Mutating a minibinder against CDP-paratose 2-epimerase

The target is CDP-paratose 2-epimerase from Verrucomicrobiota, possibly just one domain of it.

Target sequence: MHHLKQSQTLPVDRKVLWEFISVPQNLNKITPPDMAFEIIGEPPEKTYAGLLLEYRVKVPLLGWSTWLTEIKYVEEGVSFMDEQRVGPYKLWLHTHKLEDINGGTRMTDDIRYLVPFGPIGLLANAVFVGRTLRRIFDYRRVKMEEIFGKAK

Starting binder, the first baseline: DDEELEKKYIRFMIDAGTALLKAAKKMKAEGKLHNFADFVAGLDEDVVKKVEIGYMAMYMLHKSLKARAAQ

Here is the predicted structure of the unmutated complex.
Amino acid sequence: MHHLKQSQTLPVDRKVLWEFISVPQNLNKITPPDMAFEIIGEPPEKTYAGLLLEYRVKVPLLGWSTWLTEIKYVEEGVSFMDEQRVGPYKLWLHTHKLEDINGGTRMTDDIRYLVPFGPIGLLANAVFVGRTLRRIFDYRRVKMEEIFGKAK
Amino acid sequence: DDEELEKKYIRFMIDAGTALLKAAKKMKAEGKLHNFADFVAGLDEDVVKKVEIGYMAMYMLHKSLKARAAQ
């Protein structure tokens, strides 16, 4: 089981961040452009426990793949988890958490994942999956600072 | 069509395997192949990209084959 955990501090109220991250349509605003996806259908204005988000992802050179995510364990203004139900991971659990701090809010992404195909999946994670995920979340960190400002 | 798409997936998988084998042989000949971590750290970026494409091609092929088996 692989574990990626990352935090950043943003100089805005927790409620402001919640209104941004709890809207499914905002995900593309903080996703690298070369990893763009399309939400299928019309998502609600706000996430809730049991929400199913279907989207398609362009895989370079290989075509489109459809993925399905379930939103779980929603605590309004504080946290939620997204779980892959259909997609390229054997397991994907991604918790989003907001904590009040002096002068702003700490936003934490906590991801636990497995790649499929046993030993081949272990190789894939070592070679590219782990670094691809770091690239996604580094990009997200920068975009969140662009939108909400730098702490300090 | 499906048949041509699957051939493309298989070709990418072969390219990835070939690139990995070449890299392993080269590192062994240079006395640099000590463990898995050293092998991975020694891969050139062009090999890393081939592995990524080949792995995703295997995933796409796997999904295609499972979908047909369910019919």

Every structure and binding effect here is computed, and none has been measured.

Q: The binder's M58, in helix 3, rests against the target's F117 and I120. Could M58->L boost predicted binding?

A: Yes, it likely does, and this mutant becomes the baseline. Leucine touches the same residues, so the contacts alone don't explain the gain. It may fill this greasy spot with less flexibility to give up than methionine.

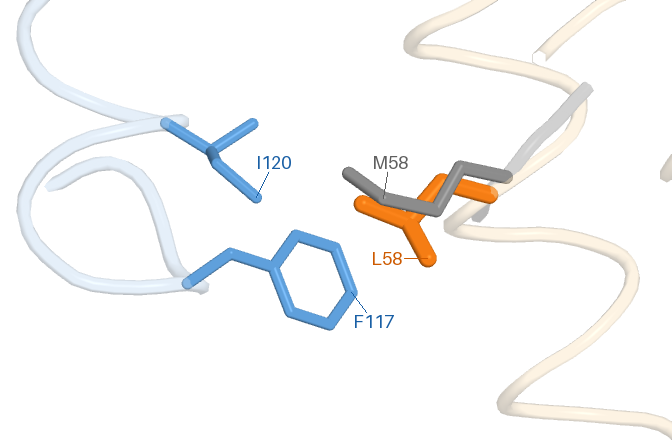
M58->L beside target F117 and I120, with the old side chain gray, the new one orange and target residues blue. In every panel, a dashed line is a polar contact in that particular model; only those that persist from model to model count as bonds in the text.

Q: Binder K28 has no steady contact, and V51 touches target V127 and F128. Binder Y55 hydrogen bonds to the target's P116 backbone and lies against its F117, I120, G121, A124 and F128. Is predicted binding up, down or flat after K28->E/V51->L/Y55->F?

A: Far down. The mutant has no reliable docked position, so there are no new contacts to read and no way to single out a mutation.

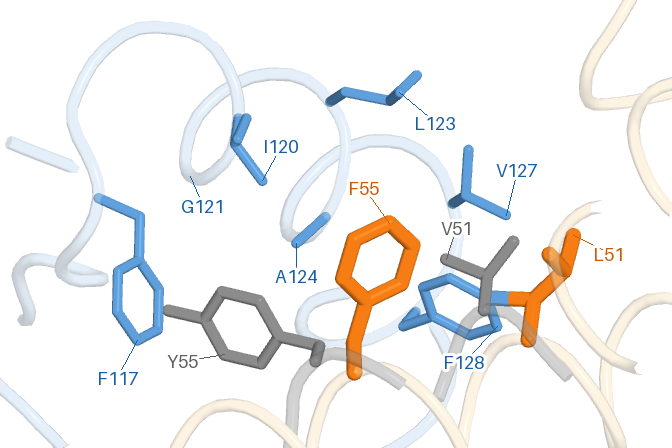
Y55->F and V51->L with target F117, I120, A124, V127 and F128.

Q: Binder F12, in helix 1, covers target L61 and L62. Binder V51 meets the target's V127 and F128, and binder E52 also leans on F128. Does F12->M/V51->I/E52->Q gain or lose predicted affinity?

A: It loses a lot. Q52 keeps its contact, but M12 lets go of L61, I51 lets go of F128, and the binder's Y55 loses target G121. A looser hydrophobic fit is a plausible cause, though the mutations can't be separated.

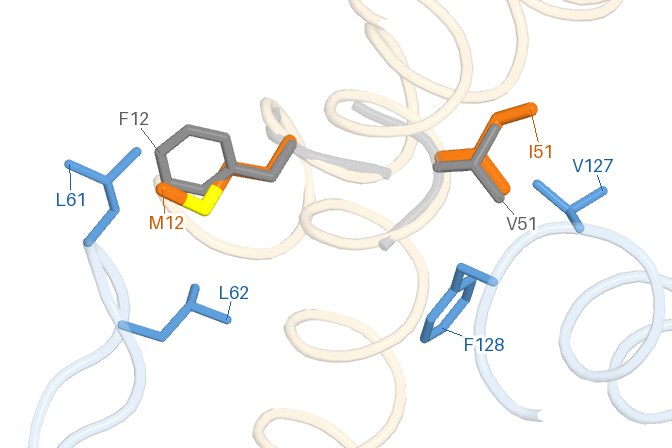
V51->I and F12->M with target L61, L62, V127 and F128.

Q: Binder E52, in helix 3, lies along the target's F128 ring. What is the expected outcome of E52->D?

A: Binding is likely much impaired. D52 still touches F128, while binder I53 picks up target L62 and binder M60 loses target S65. These shifts hardly explain so large a drop. Aspartate may bring its charge too near the ring, and it is also a poorer helix former.

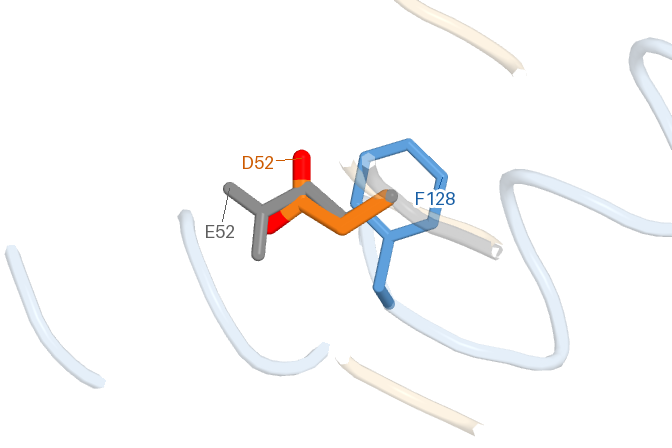
E52->D next to target F128.

Q: Binder K8 hydrogen bonds to the backbone of target L61, F12 covers target L61 and L62, and A57 sits against that same L62. Is K8->M/F12->E/A57->E predicted to be beneficial, detrimental or neutral?

A: Strongly detrimental, with no dependable picture of the complex. Together the mutations remove a side-chain hydrogen bond donor and put acids beside a leucine-rich loop, where a charge would probably be costly to bury.

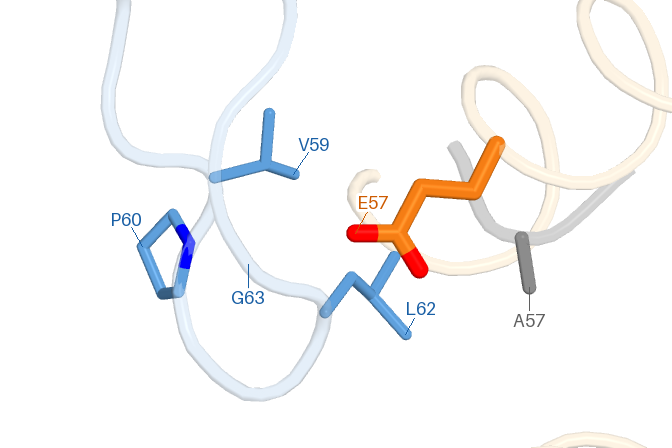
A57->E laid onto the earlier design's pose, near target V59, P60, L62 and G63.

Q: Binder V51 nestles against V127 and F128 on a target helix. Could V51->A strengthen predicted binding?

A: No, it likely weakens it. Alanine only grazes those residues, so valine's extra methyl groups seem to fill useful space. Leucine and isoleucine also fared badly here, though only alongside other mutations.

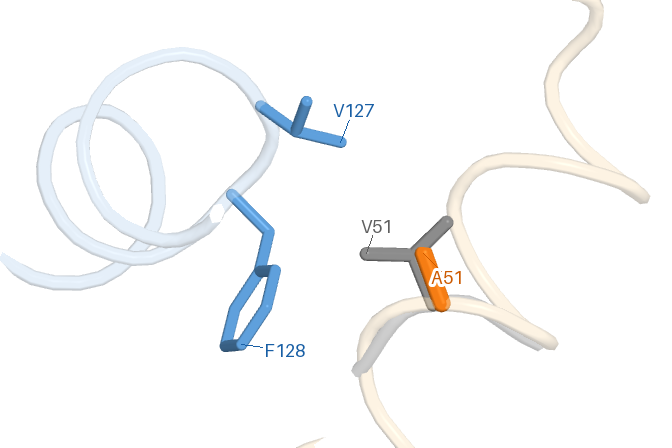
V51->A facing target V127 and F128.

Q: Binder Y9, in helix 1, touches target L62. Does Y9->W send predicted binding up, send it down or leave it flat?

A: Sharply down, and the binder no longer settles convincingly on the target. Tryptophan is aromatic too, but its larger ring system may not fit the room tyrosine occupies.

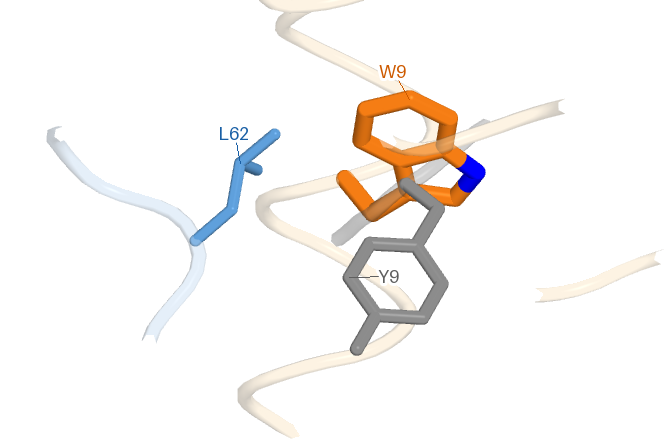
Y9->W laid onto the earlier design's pose, beside target L62.

Q: Binder L43, in a loop, touches target V127. Binder Y59 lies against target G87 and P88 and hydrogen bonds to the G87 backbone, while binder H62 meets target F117. Would L43->Q/Y59->V/H62->N be expected to gain or lose affinity?

A: It loses heavily, and its placement becomes uncertain. Swapping a leucine and the rings for polar or smaller side chains probably weakens several parts of the interface at once.

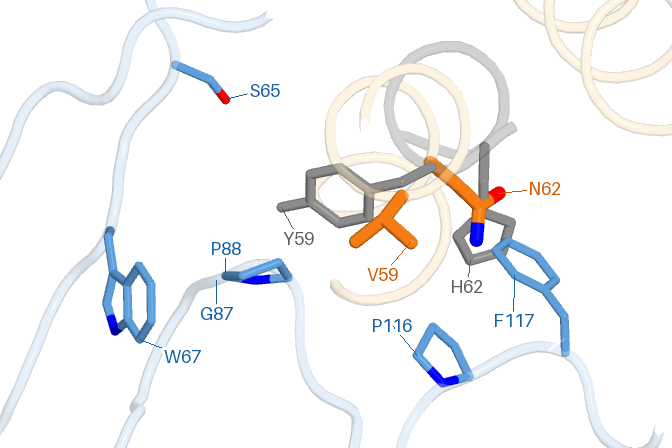
Y59->V and H62->N with target G87, P88, P116 and F117.

Q: Binder Y9 touches target L62, E45 forms a salt bridge with target R131, and V48 rests on target V127. How should Y9->A/E45->Y/V48->H compare with the baseline?

A: It is likely far weaker, and no trustworthy binding mode emerges. The mutant gives up a ring, the acid that pairs with R131 and a small nonpolar side chain. Any of these losses could matter.

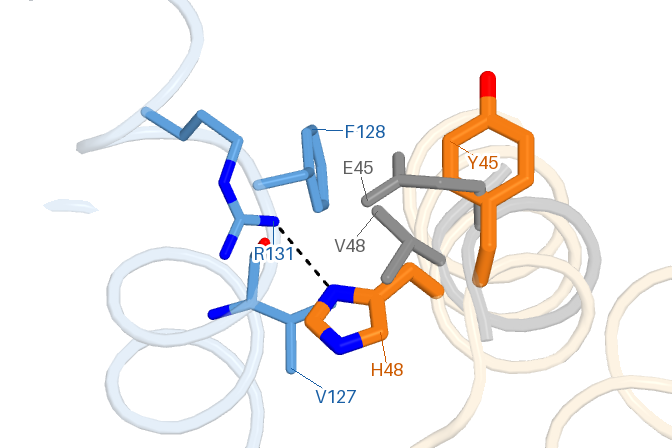
V48->H and E45->Y near target V127, F128 and R131.

Q: Binder Y55 sits among target F117, I120, G121, A124 and F128, hydrogen bonding to the target's P116 backbone. Which label fits the prediction for Y55->F alone: beneficial, detrimental or neutral?

A: Beneficial, and it becomes the baseline. F55 gives up the hydrogen bond and G121 but gains nonpolar contact with target V115 and P116. Elsewhere, binder M60 and K63 lose their contacts with target S65.

The pocket is mostly hydrophobic, so the hydrogen bond may not have repaid the cost of burying a hydroxyl. The poor showing of K28->E/V51->L/Y55->F now points to its other mutations, or to the combination.

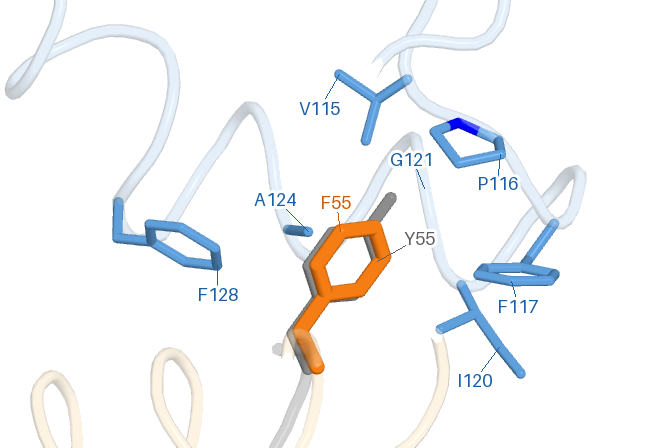
Y55->F among target V115, P116, F117, I120, A124 and F128.

Q: Binder F12 covers target L61 and L62, M56 touches target V59 and P88, and M60 touches target L62. Could F12->H/M56->Y/M60->F raise predicted affinity?

A: Yes, it likely does, and all three mutations enter the baseline. Y56 keeps the old contacts and adds target F128, while F60 spans target V59, L62 and S65. H12 holds only L61, binder F55 loses target I120, and binder K63 loses a hydrogen bond to the target's T66 backbone. Broader coverage by the helix 3 rings may outweigh those losses, but no mutation can be credited individually.

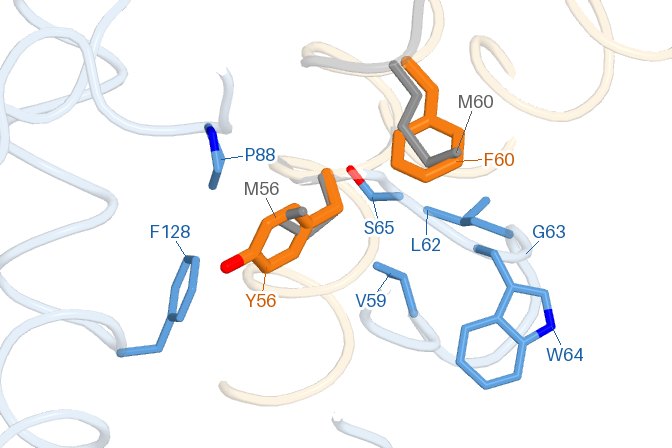
M56->Y and M60->F with target V59, L62, S65, P88 and F128.

Q: Binder L58 lies against target F117 and I120. Up, down or flat: where does L58->Q take predicted binding?

A: A long way down, with no clear docking left. Glutamine is close to leucine in size, so polarity is the likely problem. These target side chains offer its amide no hydrogen bond partner.

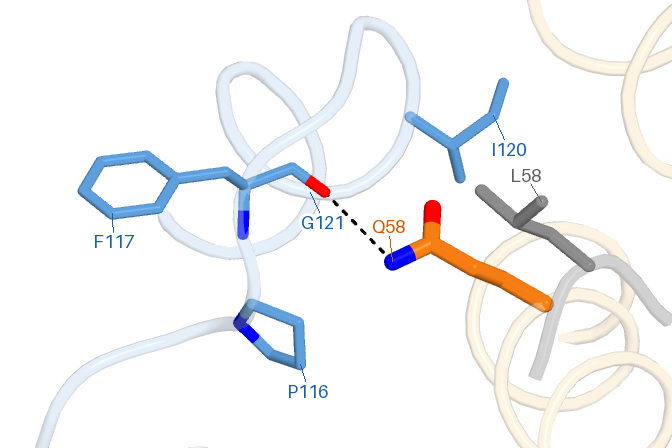
L58->Q near target P116, F117, I120 and G121.

Q: Binder H12 touches target L61, F36 in helix 2 covers target L123 and A126, and K63 just brushes target S65. Is affinity predicted to rise or fall with H12->N/F36->H/K63->G?

A: It falls. N12 only skims L61 and L62, and neither H36 nor G63 holds a steady contact, although binder I53 gains target L62. Lost nonpolar coverage is a reasonable explanation, and glycine may also loosen helix 3.

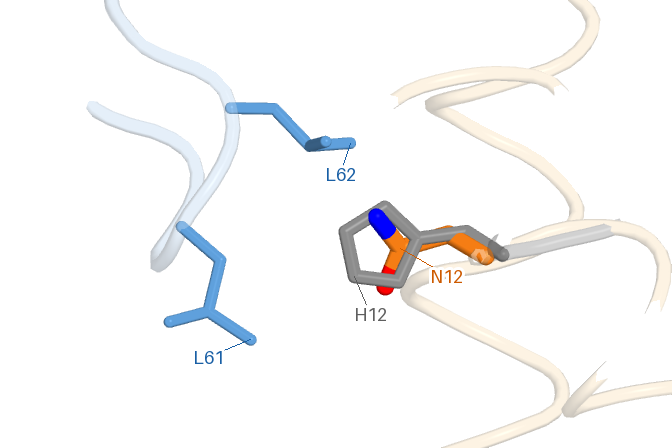
H12->N beside target L61 and L62.

Q: Binder F36 covers L123 and A126 on a target helix. What outcome is expected for F36->Q by itself?

A: Binding is likely impaired. Q36 loses L123 and keeps only a faint touch on A126. This patch seems to favor a large hydrophobic ring, which would also fit histidine's loss of contact there.

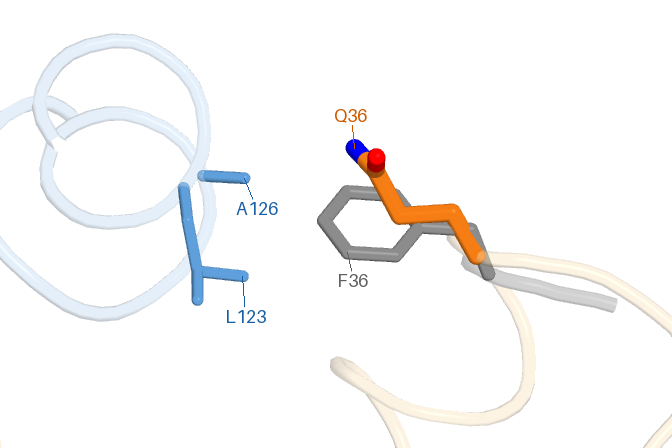
F36->Q facing target L123 and A126.

Q: Binder V48, in helix 3, rests on target V127. Does the prediction make V48->D beneficial, detrimental or neutral?

A: Very detrimental. D48 still touches V127 and even forms a salt bridge with target R131. But binder E45 loses its own bridge to that arginine, and binder L43 loses V127. The mutant seems merely to trade one ion pair for another while putting a charge against a hydrophobic surface.

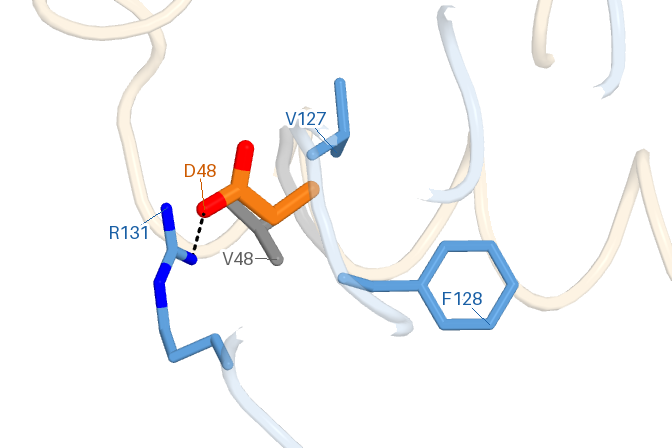
V48->D with target V127, F128 and R131.

Q: Binder F36 covers target L123 and A126, Y59 meets target G87 and P88 with a hydrogen bond to the G87 backbone, and F60 spans target V59, L62 and S65. Could F36->V/Y59->F/F60->A improve predicted binding?

A: No, it likely reduces it greatly. V36 and A60 have no lasting target contact, and the binder's F59 stays against G87 and P88 without the hydrogen bond. Binder I53 gains target L62, evidently not enough to compensate. Losing the rings at 36 and 60 could account for the drop, so the worth of the hydroxyl at 59 remains open.

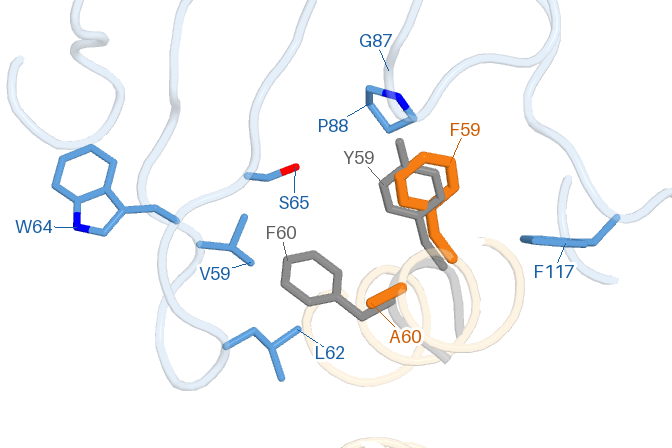
Y59->F and F60->A with target V59, L62, S65, G87 and P88.

Q: Binder Y56 touches target V59, P88 and F128. After Y56->F, is predicted binding up, down or flat?

A: About flat, so the baseline keeps tyrosine. Phenylalanine reaches the same residues, which suggests that the ring does the work and the hydroxyl matters little.

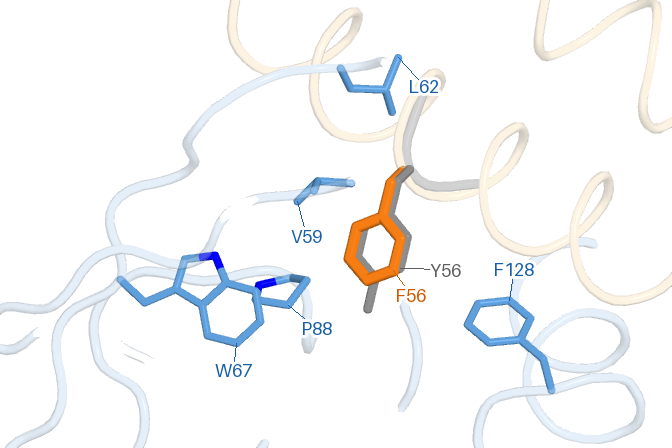
Y56->F among target V59, P88 and F128.

Q: Binder K8 hydrogen bonds to the target's L61 backbone, A57 touches target L62, and L58 meets target F117 and I120. Should K8->N/A57->D/L58->K gain or lose affinity in the prediction?

A: It loses a great deal, and the complex can't be placed with any certainty. Charges at 57 and 58 would face hydrophobic residues, and asparagine may be too short to reach L61. This echoes L58->Q and the mutant containing A57->E, though the individual effects are unresolved.

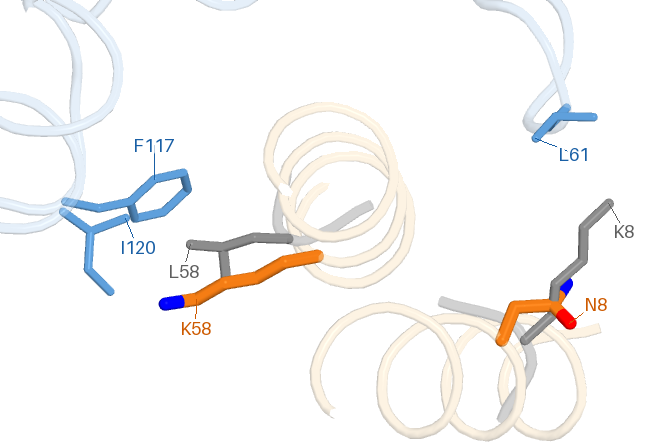
L58->K and K8->N laid onto the earlier design's pose, near target L61, F117 and I120.

The best design is the start plus F12->H/Y55->F/M56->Y/M58->L/M60->F. It is predicted to bind far better than the starting binder, with a confidently modelled interface.

Final binder: DDEELEKKYIRHMIDAGTALLKAAKKMKAEGKLHNFADFVAGLDEDVVKKVEIGFYALYFLHKSLKARAAQ

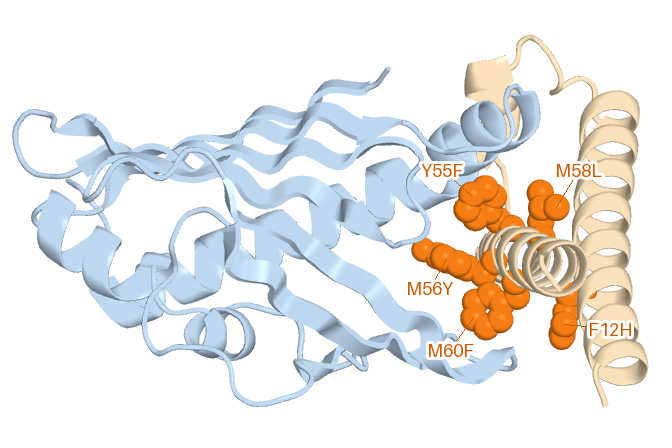
The final complex, target pale blue and binder pale orange, with side chains that differ from the start as orange spheres.

The predictions favor a largely hydrophobic face centered on the binder's helix 3. They prefer phenylalanine to tyrosine at 55, in the pocket formed by target V115, P116, F117, A124 and F128, and leucine at 58 against target F117 and I120. Either tyrosine or phenylalanine serves at 56. F60 and H12 belong to the best combination but were never tested alone.

Along the target helix from L123 to F128, the predictions favor the binder's large F36 ring, valines at 48 and 51, and glutamate over aspartate at 52. Binder Y9 is preferred to tryptophan beside target L62. The best design also keeps A57 and H62, along with polar links from K8 to the target's L61 backbone, Y59 to its G87 backbone and E45 to its R131, though these positions were only mutated in groups.

The predictions argue against putting polar or charged side chains at binder positions 36, 48 and 58, shrinking 51 or 52, and enlarging 9. Acids at 57 also appeared only in much weaker predicted binders. On this target, close nonpolar fit seems to count for more than any hydrogen bond or salt bridge won at its expense.